Biochemist: The target is formate dehydrogenase from Gammaproteobacteria, possibly just one domain.

Target sequence: MESQRLIKMLNQISINLSSHRSDEDAAELVKTHITKFWSKTMRDQILSVPSDTPDLSNISKIAIKNLKELNIH

Starting nanobody, numbered sequentially: QVQLQESGGGLVQAGGSLRLSCTYSGQYAHNPDMGWFRQAPGKERETVATIFWEDGYTQYADAVKGRFTISRDNAKDTVYLEMNSLKPEDTAVYYCASWRINPRVGFYENWGQGTQVTVSS

This is the structural model for those sequences.
């Protein structure tokens, strides 16, 4: 519903997928999860979050970037 | 191992109602996020509704807002989808899914086998 909730959810997903892998590999798994399980509404909301938002973890920032690139193509 | 069993699908008239149930079992079934998804012939699977374990937050596809309600009964390990004001466009196979992200293993996901919902005009 609100962007702060989605940021918290995204960061938690990123933390849970970070073990034993690079940030880039973790971000790809985060992207796959969001593509599979988040509604279009949730995806649109998270993609509207500014890339420089200070609450976003690094993995989360990479995941959002990768999601934006998928939507362009 | 987590197993999901959907029930409640069937044929219903437009304007009618159905309640789908998804019961999950397994000793390793930890409080997962859960949701309902649907796939109509020739279309991609889409998210219908999700419910998140931590705080019970729910999200809906725009097409079903105000008509469908997802809820969870933790005592019965069951997630429901109440579908009201059904339209022919709601015709699809409906799938229940659960997922959990485990820091040690990564990602768990489990899917039911699907239940057909058919809405006649």
């Amino acid at each position: 519903m609100e962007s702060q909730r989605l940021i918290k959810m995204l960061n938690q997903i990123s933390i849970n997928l970070s073990s034993h892998r690079s940030d880039e590999d973790a971000a790809e798994l985060v992207k796959t999860h969001i593509t599979k399980f988040w509604s279009k509404t949730m995806r649109d909301q998270i993609l509207s979050v500014p890339s420089d938002t200070p609450d976003l973890s690094n993995i989360s920032k990479i995941a959002i970037k990768n999601l934006k690139e998928l939507n362009i193509h | 191992q987590v197993q999901l069993q959907e029930s409640g699908g069937g044929l219903v008239q437009a304007g009618g109602s159905l309640r789908l149930s998804c019961t999950y079992s397994g000793q390793y079934a930890h409080n997962p996020d859960m949701g309902w998804f649907r796939q109509a012939p020739g279309k991609e699977r889409e998210t219908v509704a999700t419910i998140f374990w931590e705080d019970g937050y729910t999200q809906y596809a725009d097409a079903v807002k105000g008509r469908f309600t997802i809820s969870r009964d933790n005592a019965k390990d069951t997630v429901y989808l109440e579908m009201n004001s059904l339209k022919p466009e709601d015709t699809a196979v409906y799938y229940c899914a659960s997922w959990r992200i485990n820091p040690r293993v990564g990602f768990y996901e489990n899917w039911g086998q699907g239940t057909q919902v058919t809405v006649s005009s």

Structural biologist: The structures are computed, and every binding outcome is inferred from them rather than measured.

Biochemist: The first step is I101V. Ile101, in the binder's CDR3, rests against target Ile13, Asn16 and Leu17. Is the variant a predicted improvement?

Structural biologist: No, neither better nor worse. Valine loses Ile13 but keeps the other two and adds a backbone hydrogen bond to Asn16, which may compensate. Isoleucine stays.

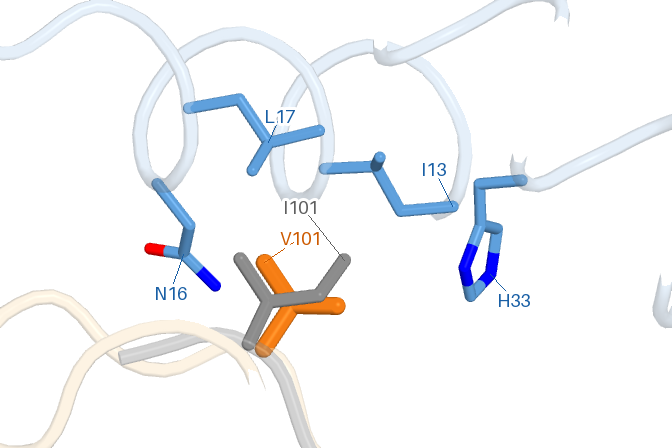
I101V near target Ile13, Asn16 and Leu17, with the old side chain gray, the new one orange and target residues blue. These views use one predicted model apiece and draw its polar contacts as dashes; a bond that most other predictions lack is treated as absent in the text.

Biochemist: Tyr57, in CDR2, lies against target Met1 and Arg5. Does Y57L reduce predicted affinity?

Structural biologist: No, it leaves it about as is. Leucine touches only Met1, so the ring's contact with Arg5 seems dispensable here. Tyrosine stays.

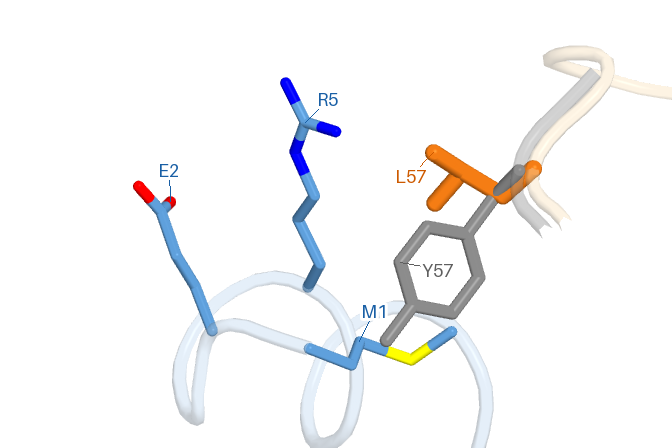
Y57L near target Met1, Glu2 and Arg5.

Biochemist: Gln59, also in CDR2, contacts target Met42. What happens to modelled binding with Q59I?

Structural biologist: It probably stays level. Isoleucine still meets Met42, but binder Phe52 loses that contact and binder Thr47 stops packing against target Trp38, perhaps offsetting any hydrophobic gain. Glutamine stays.

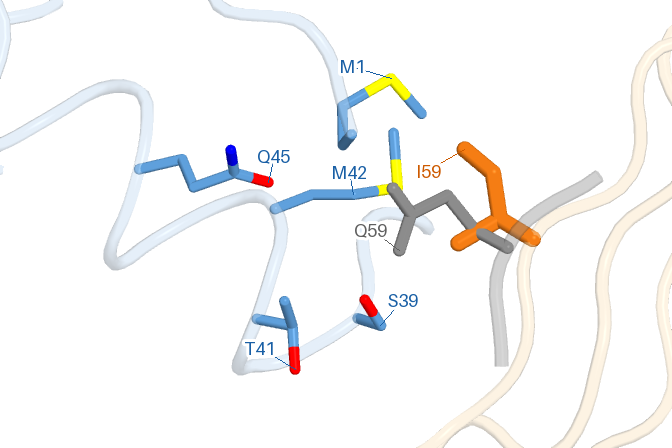
Q59I near target Ser39, Thr41 and Met42.

Biochemist: Binder Phe52 touches target Met9 and Met42, while Phe107 in CDR3 touches target His33 and Phe37. Would F52Y/F107Y tighten or loosen the predicted grip?

Structural biologist: Tighten it greatly, so both carry forward. Tyr52 keeps only Met9, and Tyr107 just grazes its partners. Elsewhere, binder Thr47 gains a hydrogen bond to the backbone of target Phe37, and binder Ile101 reaches His33. The interface may settle differently, but neither substitution can be credited alone.

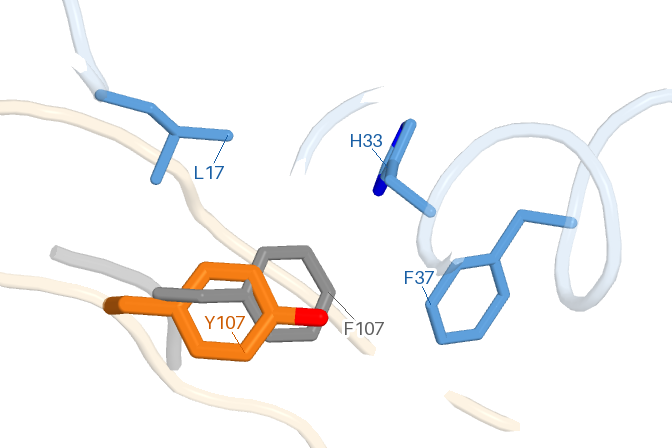
F107Y near target Leu17, His33 and Phe37.

Biochemist: In CDR2, Thr50 skims target Phe37, and Tyr57 now hydrogen-bonds to target Glu2 while leaning on Arg5. True or false: T50R/Y57F is expected to outperform the best design so far.

Structural biologist: False, it falls far behind, with no reliable docked arrangement. Arginine may crowd a hydrophobic patch, and phenylalanine lacks the hydroxyl for Glu2, but their effects cannot be separated.

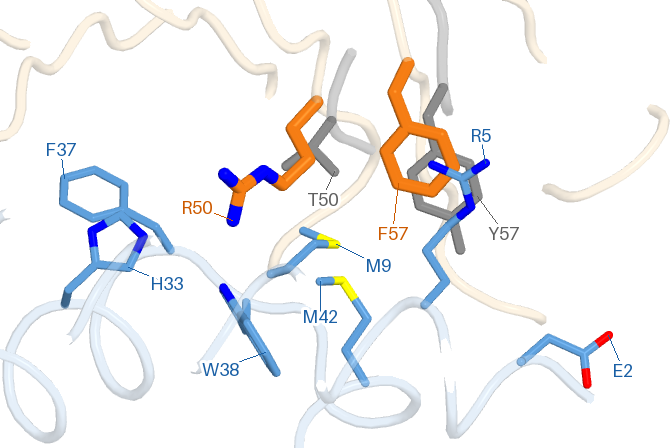
T50R/Y57F near target Glu2, Arg5, Phe37 and Trp38.

Biochemist: Suppose Y57R alone replaces that tyrosine beside target Glu2 and Arg5. Is the binder predicted to be poorer?

Structural biologist: Yes, much poorer. The new arginine loses the Glu2 hydrogen bond and lies against target Arg5, so repulsion between positive charges is the likely cause.

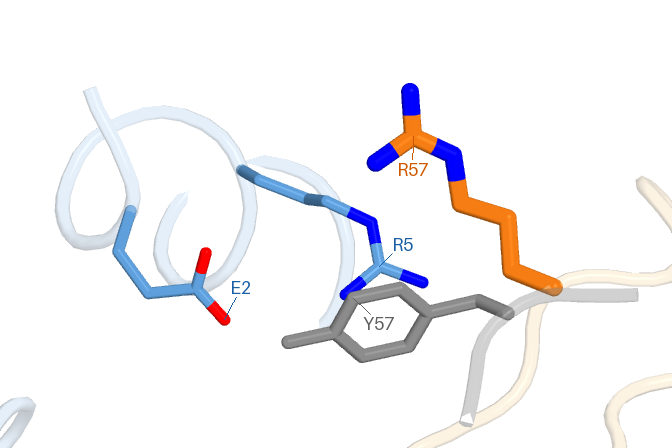
Y57R near target Glu2 and Arg5.

Biochemist: In CDR3, Ile101 contacts target Ile13, Asn16, Leu17 and His33, with a backbone hydrogen bond to Asn16, which Pro103 also touches. Does I101L/P103T improve modelled binding?

Structural biologist: No, it is a regression. Leucine keeps the packing but loses the hydrogen bond, while threonine keeps Asn16 and adds target Ser19. Removing proline may loosen the loop, though either substitution could be responsible.

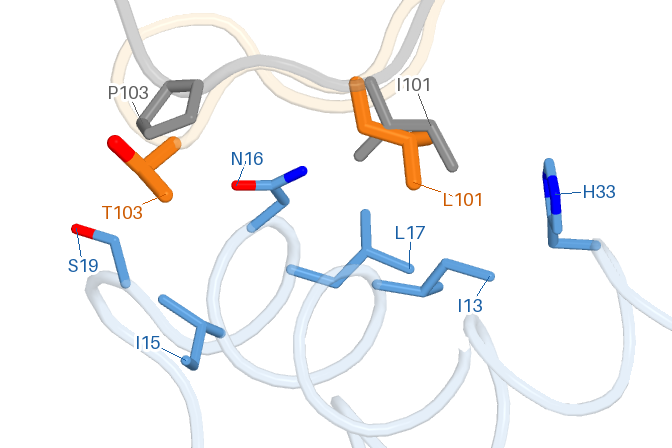
I101L/P103T near target Ile13, Asn16, Leu17 and Ser19.

Biochemist: Binder Tyr107 only brushes target His33 and Phe37. Does Y107W lower the computed affinity?

Structural biologist: No, it raises it, and tryptophan carries forward. It packs against target Leu29, Thr32, His33 and Phe37, so the larger ring probably covers surface that tyrosine leaves open. Binder Asp62 and Pro103 also gain backbone hydrogen bonds to target Thr41 and Arg21 respectively, although binder Trp111 leaves Phe37.

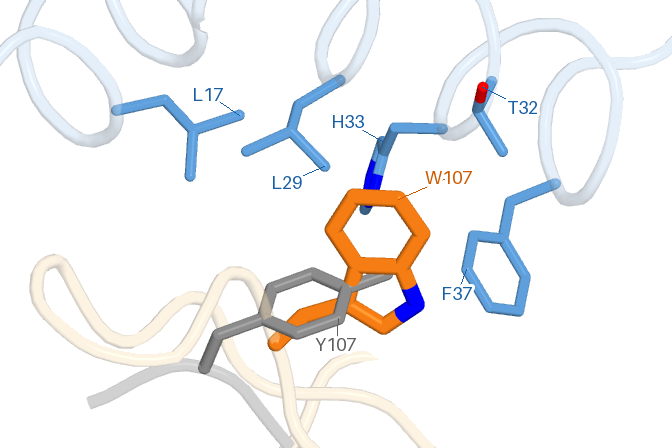
Y107W near target Leu29, Thr32, His33 and Phe37.

Biochemist: With Trp107 in place, binder Ile101 touches target Asn16, Leu17 and His33. What does I101V do to predicted binding now?

Structural biologist: It probably stays level. Valine gives up His33 and holds the other two, suggesting that isoleucine's extra carbon contributes little. Isoleucine stays.

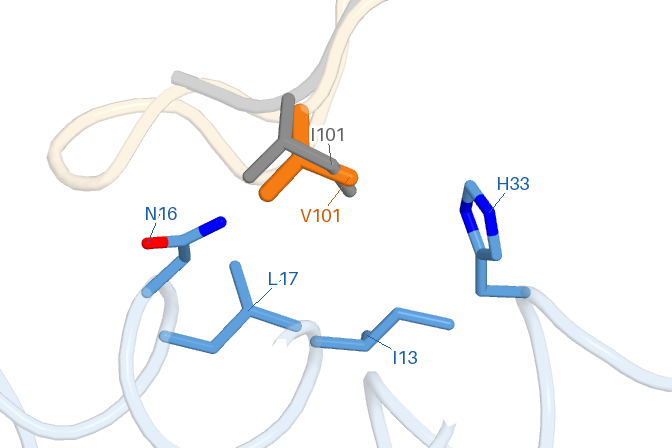
I101V near target Asn16, Leu17 and His33.

Biochemist: Binder Thr50 grazes target Phe37. Arg104, in CDR3, rests on target His20 and makes a backbone hydrogen bond to Arg21. Would T50L/R104A tighten or loosen the modelled grip?

Structural biologist: Loosen it greatly. Leucine reaches target Trp38 and Met42, and binder Tyr52 gains a hydrogen bond to Trp38. But alanine loses His20 and scarcely meets Arg21, while binder Asp62 loses its backbone bond to Thr41 and Ile101 leaves His33. Crowding at 50 or lost anchoring at 104 could explain it.

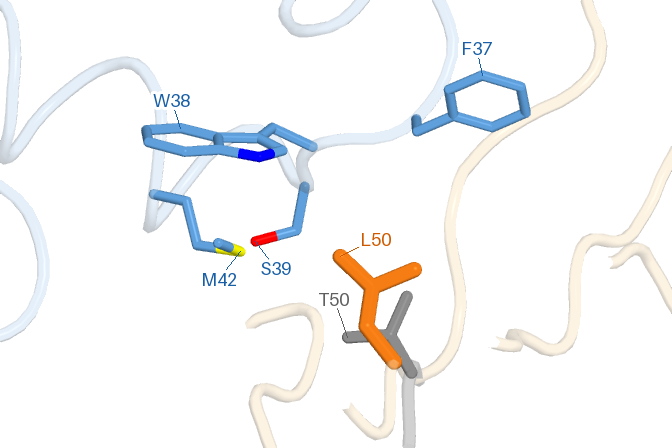
T50L near target Phe37, Trp38 and Met42.

Biochemist: Trp99, in CDR3, sits against target His33 and Phe37. True or false: W99F should beat the best design so far in the predictions.

Structural biologist: False, it does far worse. Phenylalanine keeps both partners, and binder Tyr52 gains a hydrogen bond to His33, but binder Asp55 loses its salt bridge to target Arg5. The smaller ring may let the whole binder shift.

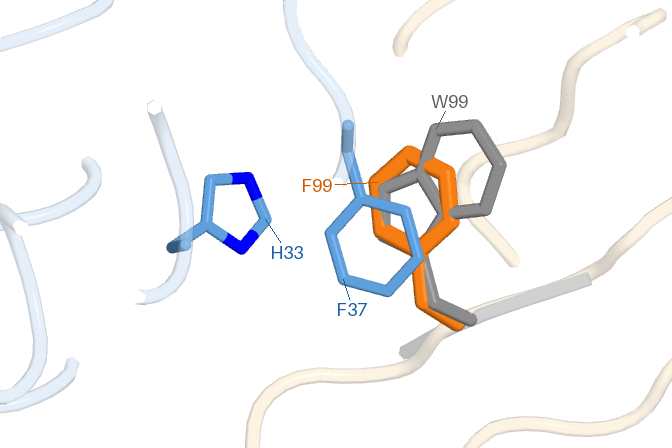
W99F near target His33 and Phe37.

Biochemist: Suppose W99R replaces that same tryptophan. Would you expect a poorer binder?

Structural biologist: Yes, a far poorer one, with no dependable model of the complex. A flexible, charged chain is probably a bad substitute for a broad ring against target His33 and Phe37.

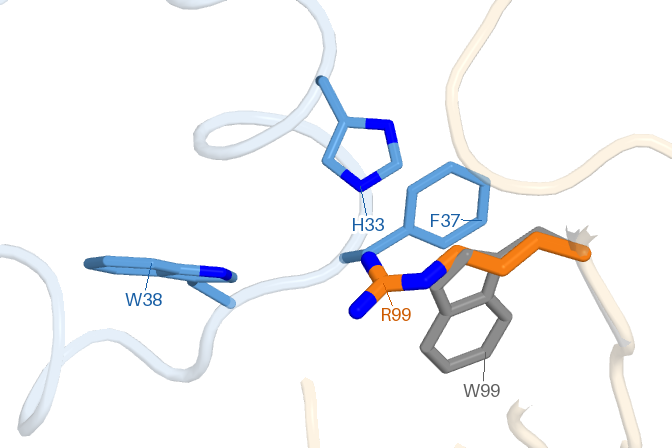
W99R, laid onto the earlier design's pose, near target His33, Phe37 and Trp38.

Biochemist: Asp55, in CDR2, forms the salt bridge to target Arg5, and binder Ile101 touches target Asn16, Leu17 and His33. Is D55I/I101M a predicted improvement?

Structural biologist: No, a large regression. Ile55 makes a backbone hydrogen bond to Arg5 and touches target Met9, but cannot pair charges. Met101 loses His33. Valine loses that contact harmlessly, so I suspect the missing salt bridge, though no variant isolates it.

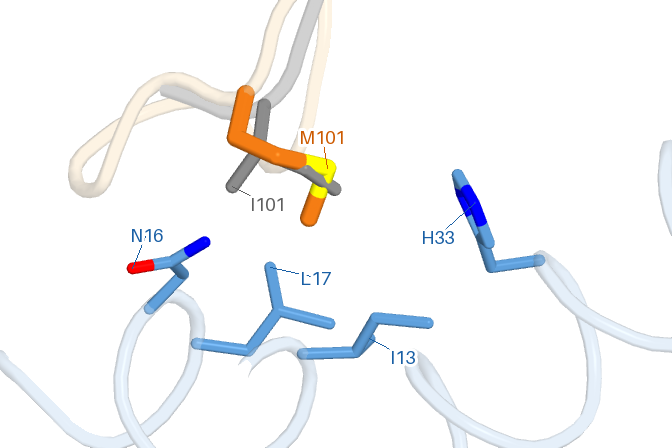
I101M near target Asn16, Leu17 and His33.

Biochemist: In CDR3, Val105 hardly touches target Arg21, while Trp107 covers target Leu29, Thr32, His33 and Phe37. Does V105Q/W107L reduce the expected affinity?

Structural biologist: Yes, it does. Glutamine likewise only skims Arg21. Leucine trades Phe37 for target Leu17, and nearby contacts rearrange, with binder Trp111 returning to Phe37. Losing the broad ring is a plausible cause, but glutamine may contribute.

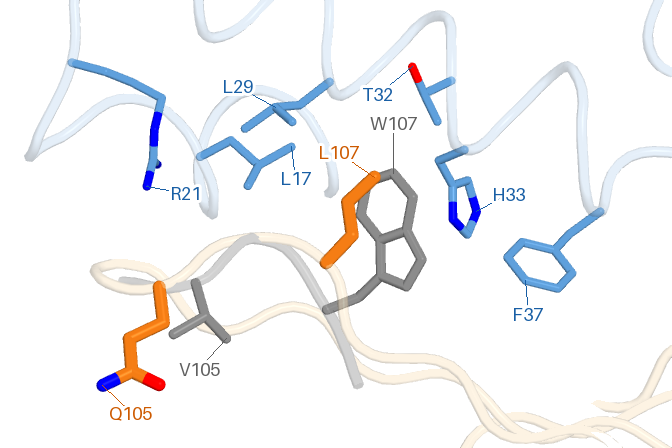
V105Q/W107L near target Leu17, Arg21, His33 and Phe37.

Biochemist: Binder Tyr52 rests on target Met9, and binder Trp99 on target His33 and Phe37. What happens to computed binding with Y52W/W99Q?

Structural biologist: It probably deteriorates sharply, and no convincing pose emerges. That fits the other replacements of Trp99, so it says little about tryptophan at 52.

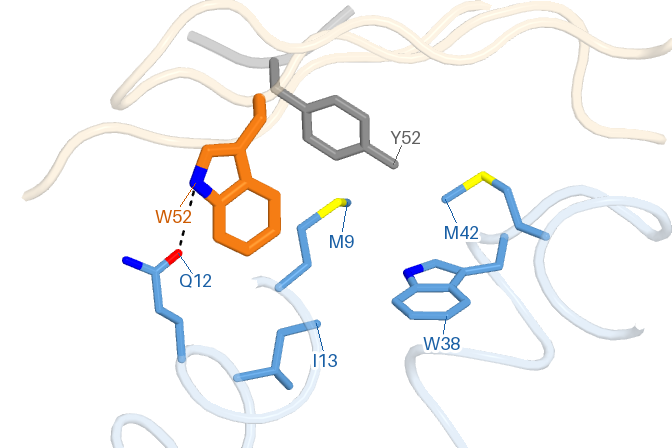
Y52W near target Met9, Trp38 and Met42.

Biochemist: Binder Tyr57 hydrogen-bonds to target Glu2 and contacts Arg5 and Met9. Would Y57H tighten or loosen the predicted hold?

Structural biologist: Neither, likely. Histidine touches target Met1 and Arg5 without the Glu2 bond, so that bond appears optional. Unlike arginine, histidine is mostly uncharged, which may explain the tolerance. Tyrosine stays.

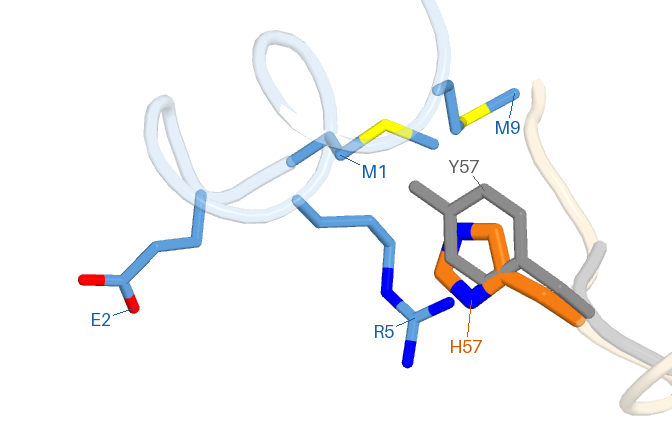
Y57H near target Met1, Glu2, Arg5 and Met9.

Biochemist: Binder Arg104 contacts target His20 and Arg21. Glu109, also in CDR3, packs against target Lys36 and Phe37 and salt-bridges to Lys36. True or false: R104H/E109D would come out ahead in the models.

Structural biologist: False, it underperforms. Histidine keeps both contacts and adds a hydrogen bond to His20. Aspartate keeps the salt bridge and Phe37, while binder Trp111 takes over the packing on Lys36. These contacts do not explain the decline.

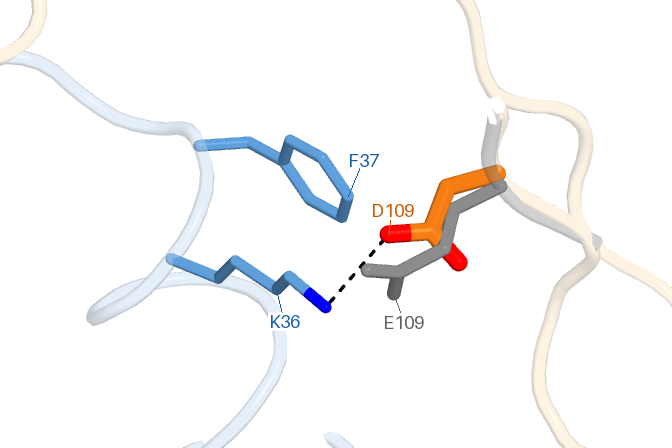
E109D near target Lys36 and Phe37.

Biochemist: Which design is best overall?

Structural biologist: The one carrying F52Y/F107W relative to the start. It is predicted to bind far better, with a confidently modelled interface.

Its sequence is: QVQLQESGGGLVQAGGSLRLSCTYSGQYAHNPDMGWFRQAPGKERETVATIYWEDGYTQYADAVKGRFTISRDNAKDTVYLEMNSLKPEDTAVYYCASWRINPRVGWYENWGQGTQVTVSS

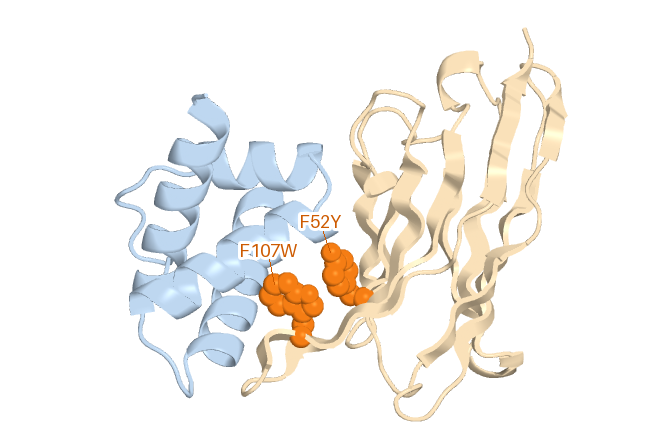
The final complex, with the target pale blue, the binder pale orange and side chains that differ from the start as orange spheres.

Biochemist: What does this target want from a binder?

Structural biologist: The predictions favor large aromatic side chains around target His33 and Phe37, specifically tryptophan at binder positions 99 and 107. Framework residues support them, with binder Phe37 against target Phe37, Thr47 bonding to the backbone of target Phe37 and Trp38, and Asp62 bonding to target Thr41.

They also favor keeping binder Asp55 and Glu109 opposite target Arg5 and Lys36, Tyr52 against target Met9, and Pro103 and Arg104 along the target's His20–Arg21 loop, though that evidence comes from paired substitutions. There is more freedom at binder 101, where isoleucine or valine serves, at 59, which tolerates isoleucine, and at 57, which accepts tyrosine, leucine or histidine.

The models argue against a positive charge at 57, any shrinking of Trp99 and, less certainly, anything bulkier than threonine at 50.